Biochemist: How does a small helical protein grip a surface where acidic side chains, which favor water, lie among exposed hydrophobic ones? That is the problem facing a 64-residue minibinder against the (S)-ureidoglycine aminohydrolase cupin domain-containing protein from Psilocybe cubensis.

The target sequence is MPFHVAKEQYIQSPHEYLPKAFNHPTVEHHDPPKGKESYLLPAVLDVQNGAEMTATYPGPCIYYVTEGEIEYEDRKNPGNTTVLREGGILHVEEGSLIRWTCKSPNGVKGFAVAHVPVSITSVDDFVALEQ

The binder starts as MTLKEKVLAFKAEMRKQAPYLSDEELKQMAEDFLRENGIPENSTAGISVMMLLHSILVRKARAQ

Backbone model:
């Protein structure tokens, strides 16, 4: 069954207080599919200047940047930071550990989709907390 | 306790209390936690807390 999240649903959230680094994954708007082992989790990216987040990947994820840019560092191969620029596409493999840093003055916007187990029920499941 | 342990414990407590608190009380609870522990909202730990707050608030609004 198709499921639609209209722009108004995530842009006009009833809650003014959103994270400074912000994603709009569909998991908050519906439950993972019943009777399946995995599903596609799309996200609308809206990340503010100054945000830094280390993410772990329970499934493969594809990113597409529509505005601005963001840096990433593969934490399993540290020392190299790459800029994902407007129009850029990045494939992140399951099990990756990526540090994202947004230095773009006007932030970054984009779209992402991940293929994840149905046990992934919250966006904070992607956040890799370090000491 | 490590920062990771503090954040995980707080997230568990926020999930537990969510059905009994207003949206404003939940927002204040999360903001107080970050301030009291010196956690910037634009850091990994801050984003972790605020993403959970957002998820809780959206799910509460959806259930109404």
């Amino acid at each position: 069954m198709p499921f639609h999240v209209a722009k108004e649903q995530y842009i006009q959230s009833p809650h003014e207080y959103l994270p400074k680094a912000f994603n709009h994954p569909t998991v908050e708007h519906h439950d993972p599919p019943k009777g399946k082992e995995s599903y596609l989790l799309p996200a609308v990216l809206d990340v503010q200047n100054g945000a830094e987040m280390t993410a772990t990947y329970p499934g493969p994820c594809i990113y597409y940047v529509t505005e601005g840019e963001i840096e990433y560092e593969d934490r399993k191969n540290p020392g190299n930071t790459t800029v994902l620029r407007e129009g850029g596409i990045l494939h992140v493999e399951e099990g990756s550990l990526i540090r994202w840093t947004c230095k773009s003055p006007n932030g970054v916007k984009g779209f992402a989709v991940a293929h994840v187990p149905v046990s992934i029920t919250s966006v904070d499941d992607f956040v890799a907390l370090e000491q | 306790m490590t920062l990771k342990e503090k954040v995980l414990a707080f997230k568990a407590e926020m999930r537990k209390q969510a059905p009994y608190l207003s949206d404003e009380e939940l927002k204040q609870m999360a903001e107080d936690f970050l301030r009291e522990n010196g956690i910037p909202e634009n850091s990994t730990a801050g984003i972790s807390v605020m993403m959970l707050l957002h998820s809780i608030l959206v799910r509460k609004a959806r259930a109404q």

Structural biologist: Every structure and outcome here is computed, and none is measured.

Biochemist: What is the predicted impact of S48I, in the binder's third helix?

Structural biologist: Predicted binding strengthens. Serine touches only target V127, while isoleucine also reaches D124 and L129, probably burying more hydrophobic surface. Binder K11 and R15 gain salt bridges to target D125. This variant becomes the running best.

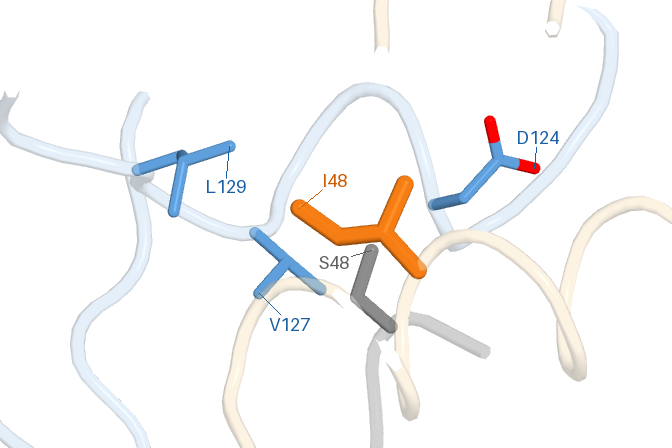
S48I beside target D124, V127 and L129, with the old side chain gray, the new one orange and target residues blue. The close-ups each come from a single predicted structure, whose polar contacts are dashed; the text follows the consensus of the predictions, so the two can differ.

Biochemist: True or false: K27D+H54Y+S55A changes binding very little from the running best.

Structural biologist: False; modelled binding deteriorates sharply. Binder Y54 gains a hydrogen bond to target S13, and A55 still meets target E28. In helix 2, however, D27 loses lysine's packing and hydrogen bond with target Y17. No single mutation can be blamed.

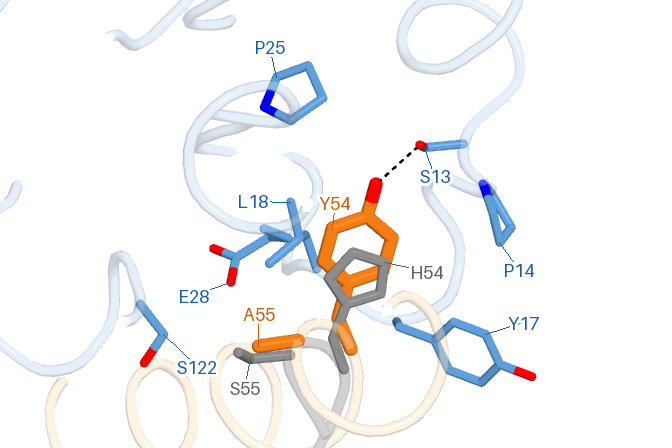
H54Y+S55A near target S13, Y17, L18 and E28.

Biochemist: What's the verdict on A45L+I48L+L57V?

Structural biologist: Unfavorable: weaker predicted binding. Along helix 3, L45 only grazes target L129, where alanine packed, L48 loses target D124, and V57 trades target Y17 for H15.

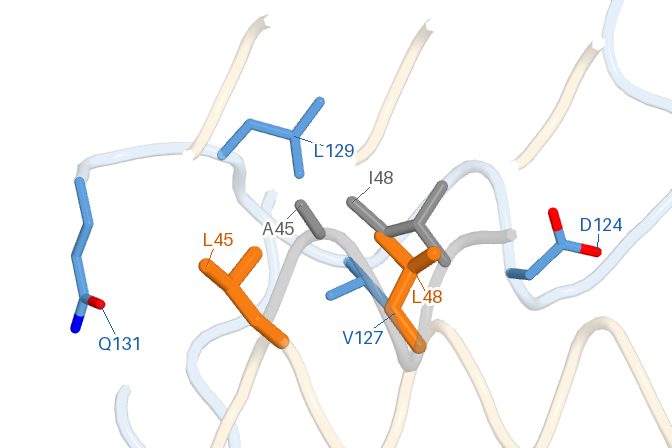
A45L+I48L near target D124, V127 and L129.

Biochemist: Does A45M alone leave binding better or worse?

Structural biologist: Much worse, in the prediction. Methionine hardly reaches target L129, and binder V7 and T44 lose that residue too. Together with the leucine variant, this suggests that a small side chain fits best here.

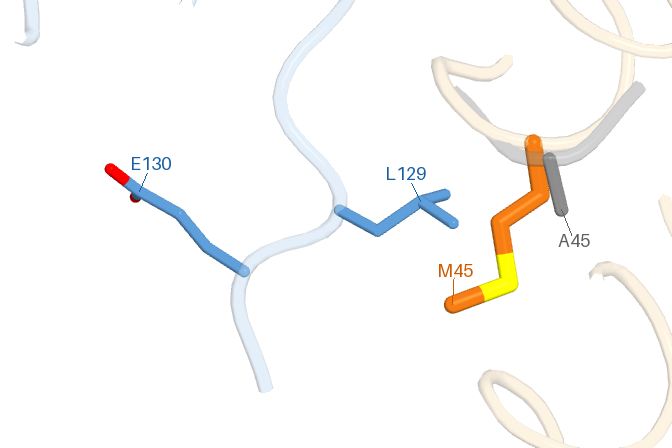
A45M beside target L129 and E130.

Biochemist: Does T44F+H54M+V58T raise binding?

Structural biologist: No, predicted binding falls steeply. The original helix 3 residues touch target L129, the H15, Y17 and L18 patch, and E28, respectively. The variant cannot be placed reliably, so its contacts offer no explanation.

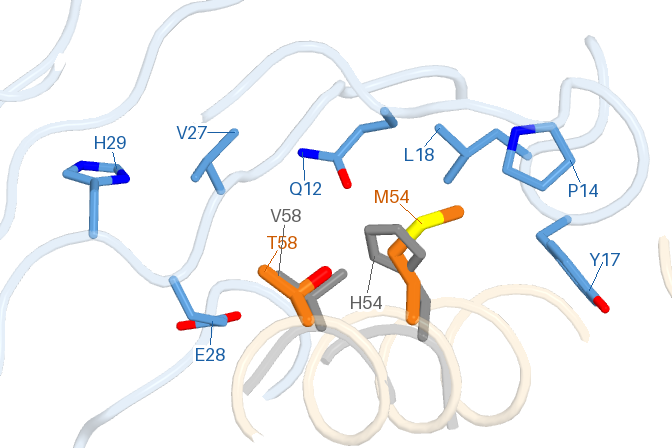
H54M+V58T near target Y17, L18 and E28.

Biochemist: How does M50W affect binding strength?

Structural biologist: It is predicted to decrease. Either side chain rests against target Y17 from helix 3, but binder K27 loses its hydrogen bond to that tyrosine. The bulky indole may disturb the local fit.

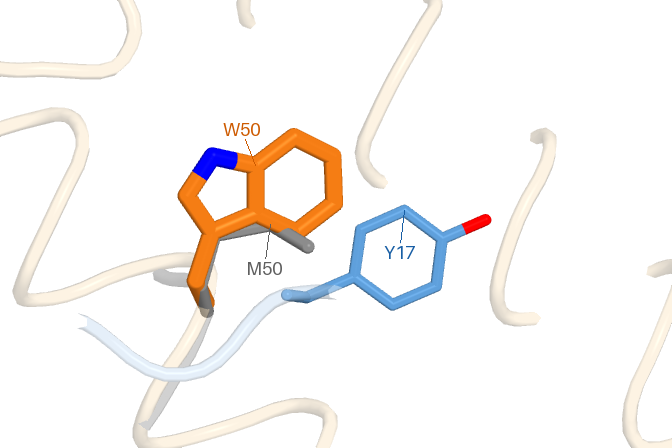
M50W beside target Y17.

Biochemist: True or false: V7A+R15L+R62L makes little difference.

Structural biologist: False; expected binding is far weaker, and no dependable arrangement emerges. In the running best, V7 in helix 1 touches target L129, R15 pairs with target D124 and D125, and R62 with target D31. Leucines cannot replace those salt bridges, which may contribute.

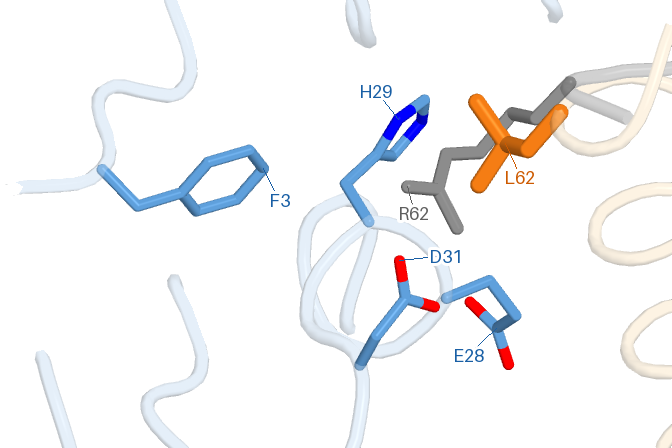
R62L, overlaid on the earlier pose, near target E28, H29 and D31.

Biochemist: And the verdict on R62N by itself?

Structural biologist: Unfavorable: much weaker computed binding. Near the end of helix 3, arginine pairs with target D31, lies against H29 and hydrogen-bonds to the E28 backbone. Asparagine offers only a hydrogen bond to H29, suggesting that reach and charge matter.

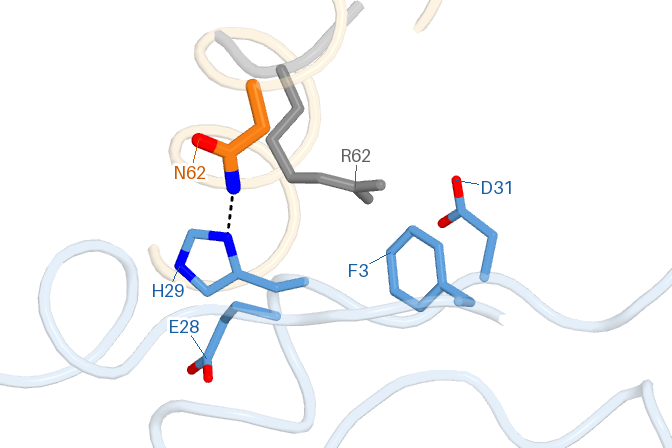
R62N near target E28, H29 and D31.

Biochemist: Is M51G better or worse than the running best?

Structural biologist: Far worse, by prediction. From the middle of helix 3, methionine nestles among target L18, V123, D124 and V127, whereas glycine scarcely meets D124. It probably leaves a hydrophobic gap and may also loosen the helix.

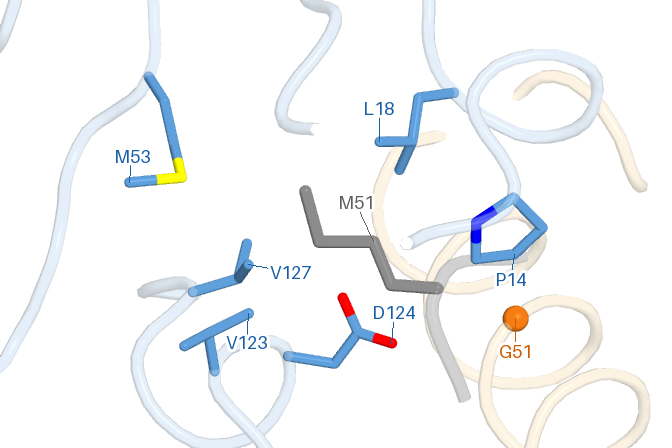
M51G among target L18, V123, D124 and V127.

Biochemist: Say whether R62Y raises binding.

Structural biologist: It doesn't; it greatly lowers modelled binding. Tyrosine settles against target F3 and Q9, giving up E28, H29 and D31. The ring's packing apparently cannot repay the lost polar bonds.

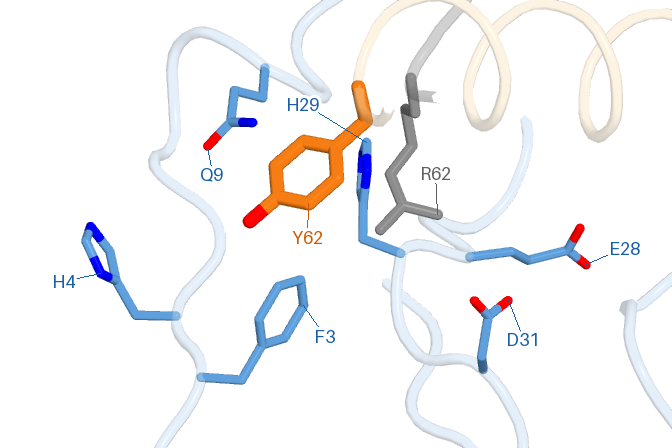
R62Y near target F3, Q9 and D31.

Biochemist: What is the impact of K11N+H54I+L57Y?

Structural biologist: Predicted binding drops a long way. Binder K11 loses the charge that pairs with target D124 and D125, while H54 and L57, both neighbors of target Y17, change shape. With no trustworthy placement, the cause stays unresolved.

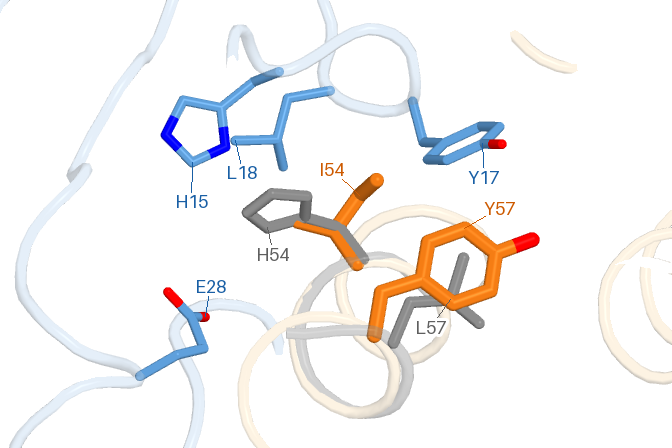
H54I+L57Y, overlaid on the earlier pose, near target H15, Y17 and L18.

Biochemist: True or false: K11H+L52Y+R59L leaves binding much as it is.

Structural biologist: False; computed binding deteriorates badly, and the new contacts are too uncertain to read. Beforehand, binder L52 only brushes the target, but R59 pairs with target D31 and hydrogen-bonds to the backbone of V27, H30 and T121. Losing that network and the salt bridges of binder K11 is plausibly costly.

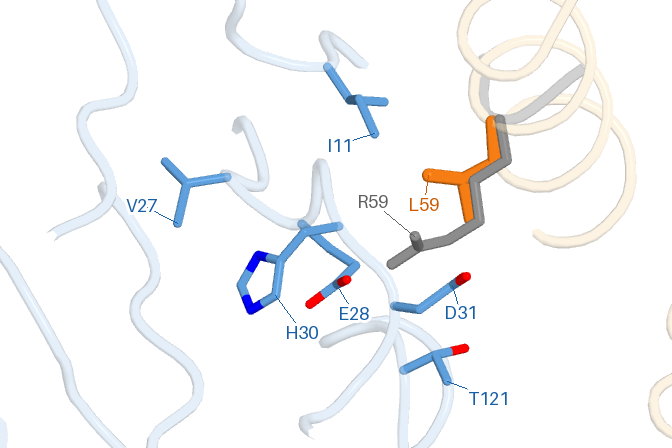
R59L near target V27, H30, D31 and T121.

Biochemist: What's the verdict on R62W?

Structural biologist: Unfavorable: far weaker predicted binding. Tryptophan keeps target H29 and adds F3 and Q9, but lacks the bonds to D31 and the E28 backbone. Size alone seems no substitute for arginine.

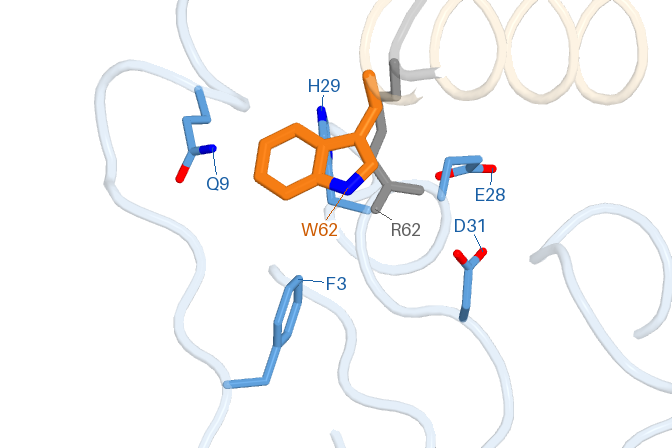
R62W near target F3, Q9, H29 and D31.

Biochemist: Does T44D+I48N+M51F bind better or worse?

Structural biologist: Better, according to the prediction. Binder D44 leaves target L129 to hydrogen-bond with T54 and form a salt bridge with R99. The N48 amide bonds to the backbone of target D124 and V127 while still touching L129. The F51 ring gives up target L18 but keeps V123, D124 and V127 and adds P19, F22 and M53, a largely hydrophobic pocket.

Each change makes chemical sense, though their contributions cannot be separated. All three carry forward in the new running best, with N48 replacing the earlier isoleucine.

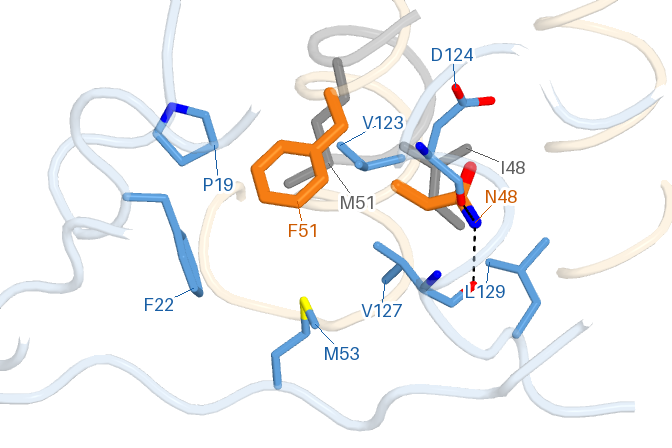
I48N+M51F among target P19, F22, M53, D124 and V127.

Biochemist: Does D23K raise binding from there?

Structural biologist: It doesn't; predicted binding is about flat. This helix 2 position shifts from target H15 to Y17. Neither side chain forms a salt bridge with the target, which may be why reversing the charge matters little.

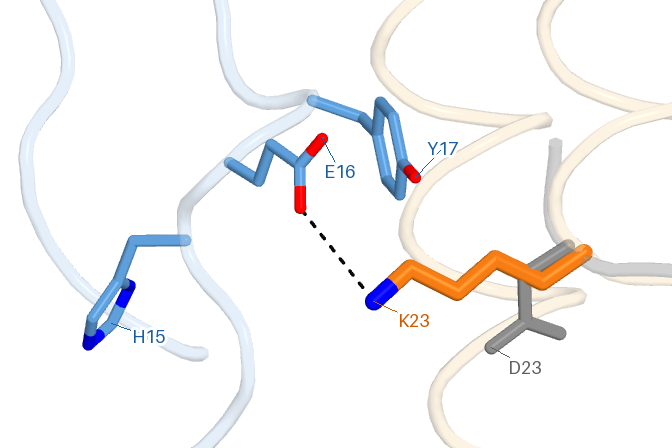
D23K near target H15, E16 and Y17.

Biochemist: What does L52I do to binding strength?

Structural biologist: Modelled strength decreases. Both isomers touch target D124, but binder R15 loses its salt bridge there, and binder L8 and I47 lose target L129 and V127, respectively. Branching nearer the backbone may shift helix 3, outweighing a new hydrogen bond from S55 to target S122.

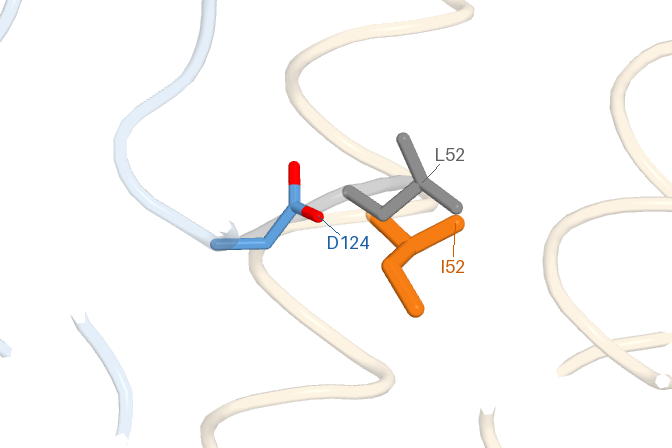
L52I beside target D124.

Biochemist: True or false: I47T+L52F+R62T changes binding very little.

Structural biologist: False; expected binding weakens. The smaller, more polar T47 loses target F22, while F52 stays against target D124. T62 still touches target H29 but lacks arginine's salt bridge and backbone hydrogen bonds. That echoes the other mutations at 62, although any of the three could contribute.

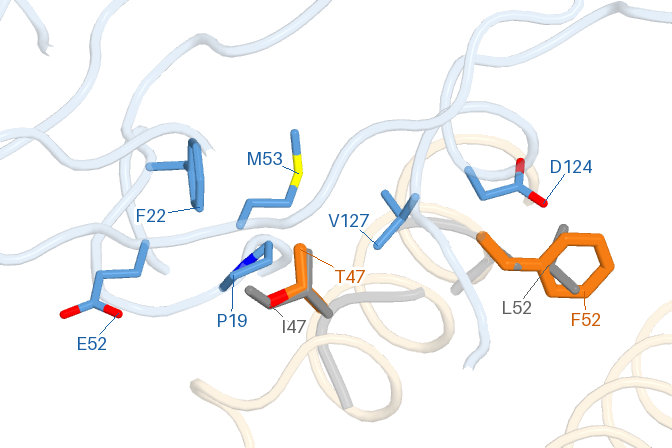
I47T+L52F near target F22, M53, D124 and V127.

Biochemist: What's the verdict on D23N+D44E+L52A?

Structural biologist: Indifferent: no real change is predicted, and the running best stays. Binder N23 lets go of target H15, while A52 retains target D124. The longer E44 trades target T54 and R99 for a salt bridge with R75, close to the like-charged E130. The new pairing may offset the losses.

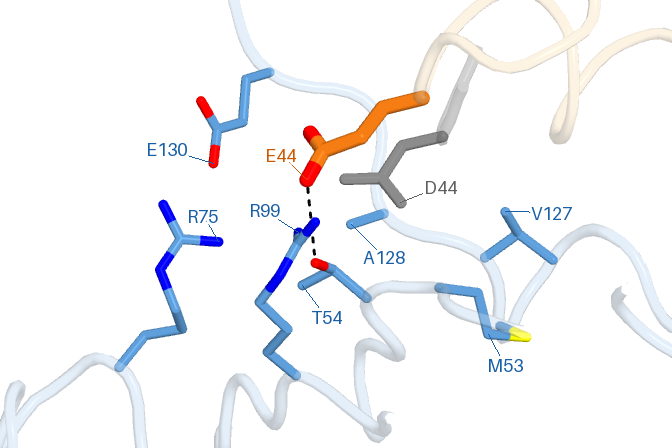
D44E near target T54, R75, R99 and E130.

Biochemist: Does F51Y+H54M+R62Y leave binding better or worse?

Structural biologist: Much worse, as modelled. Binder Y51 loses target P19, M54 keeps target L18, and Y62 forfeits the pairing with target D31. R62Y is damaging alone in the earlier design, so it is a likely contributor.

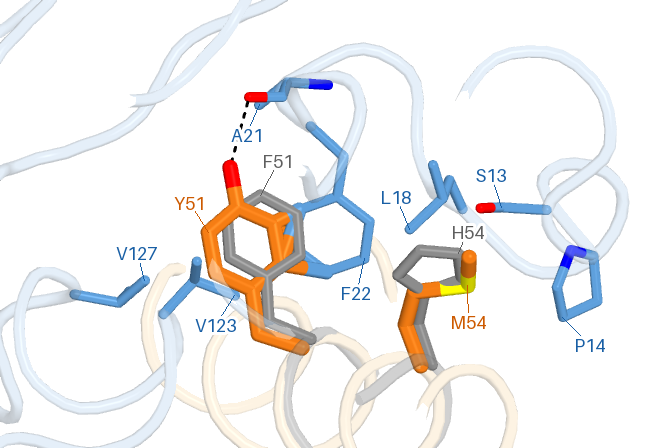
F51Y+H54M near target L18, F22, V123 and V127.

Biochemist: Which design comes out best overall?

Structural biologist: The one carrying T44D+S48N+M51F relative to the start. It has a confidently modelled interface and is predicted to bind far better than the starting design.

Its sequence is MTLKEKVLAFKAEMRKQAPYLSDEELKQMAEDFLRENGIPENSDAGINVMFLLHSILVRKARAQ

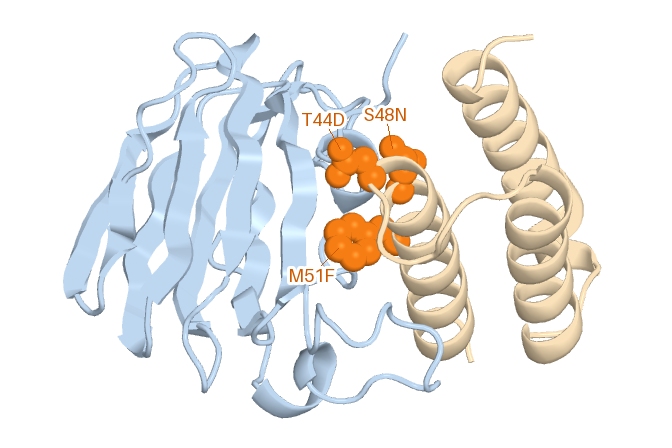
The final complex, with the target pale blue, the binder pale orange and the T44D+S48N+M51F side chains as orange spheres.

Biochemist: So what does this target want from a binder?

Structural biologist: The predictions favor a third helix with a hydrophobic center and charged ends. Centrally, binder F51 and I47 cover target F22, M53 and V127. Position 48 can work through isoleucine packing or, alongside D44 and F51, through asparagine bonding to the target backbone. At one end, an acidic residue at 44 finds a target arginine. At the other, binder R59 and R62 hold target D31 and nearby backbone, with the evidence clearest for R62. Helix 1 adds K11 and R15 against target D124 and nonpolar packing around target L129.

Binder position 23 appears tolerant. The predictions disfavor replacing R62, even with a large aromatic, and stripping the side chain from 51. They also argue against enlarging A45, or placing tryptophan at 50 or isoleucine at 52.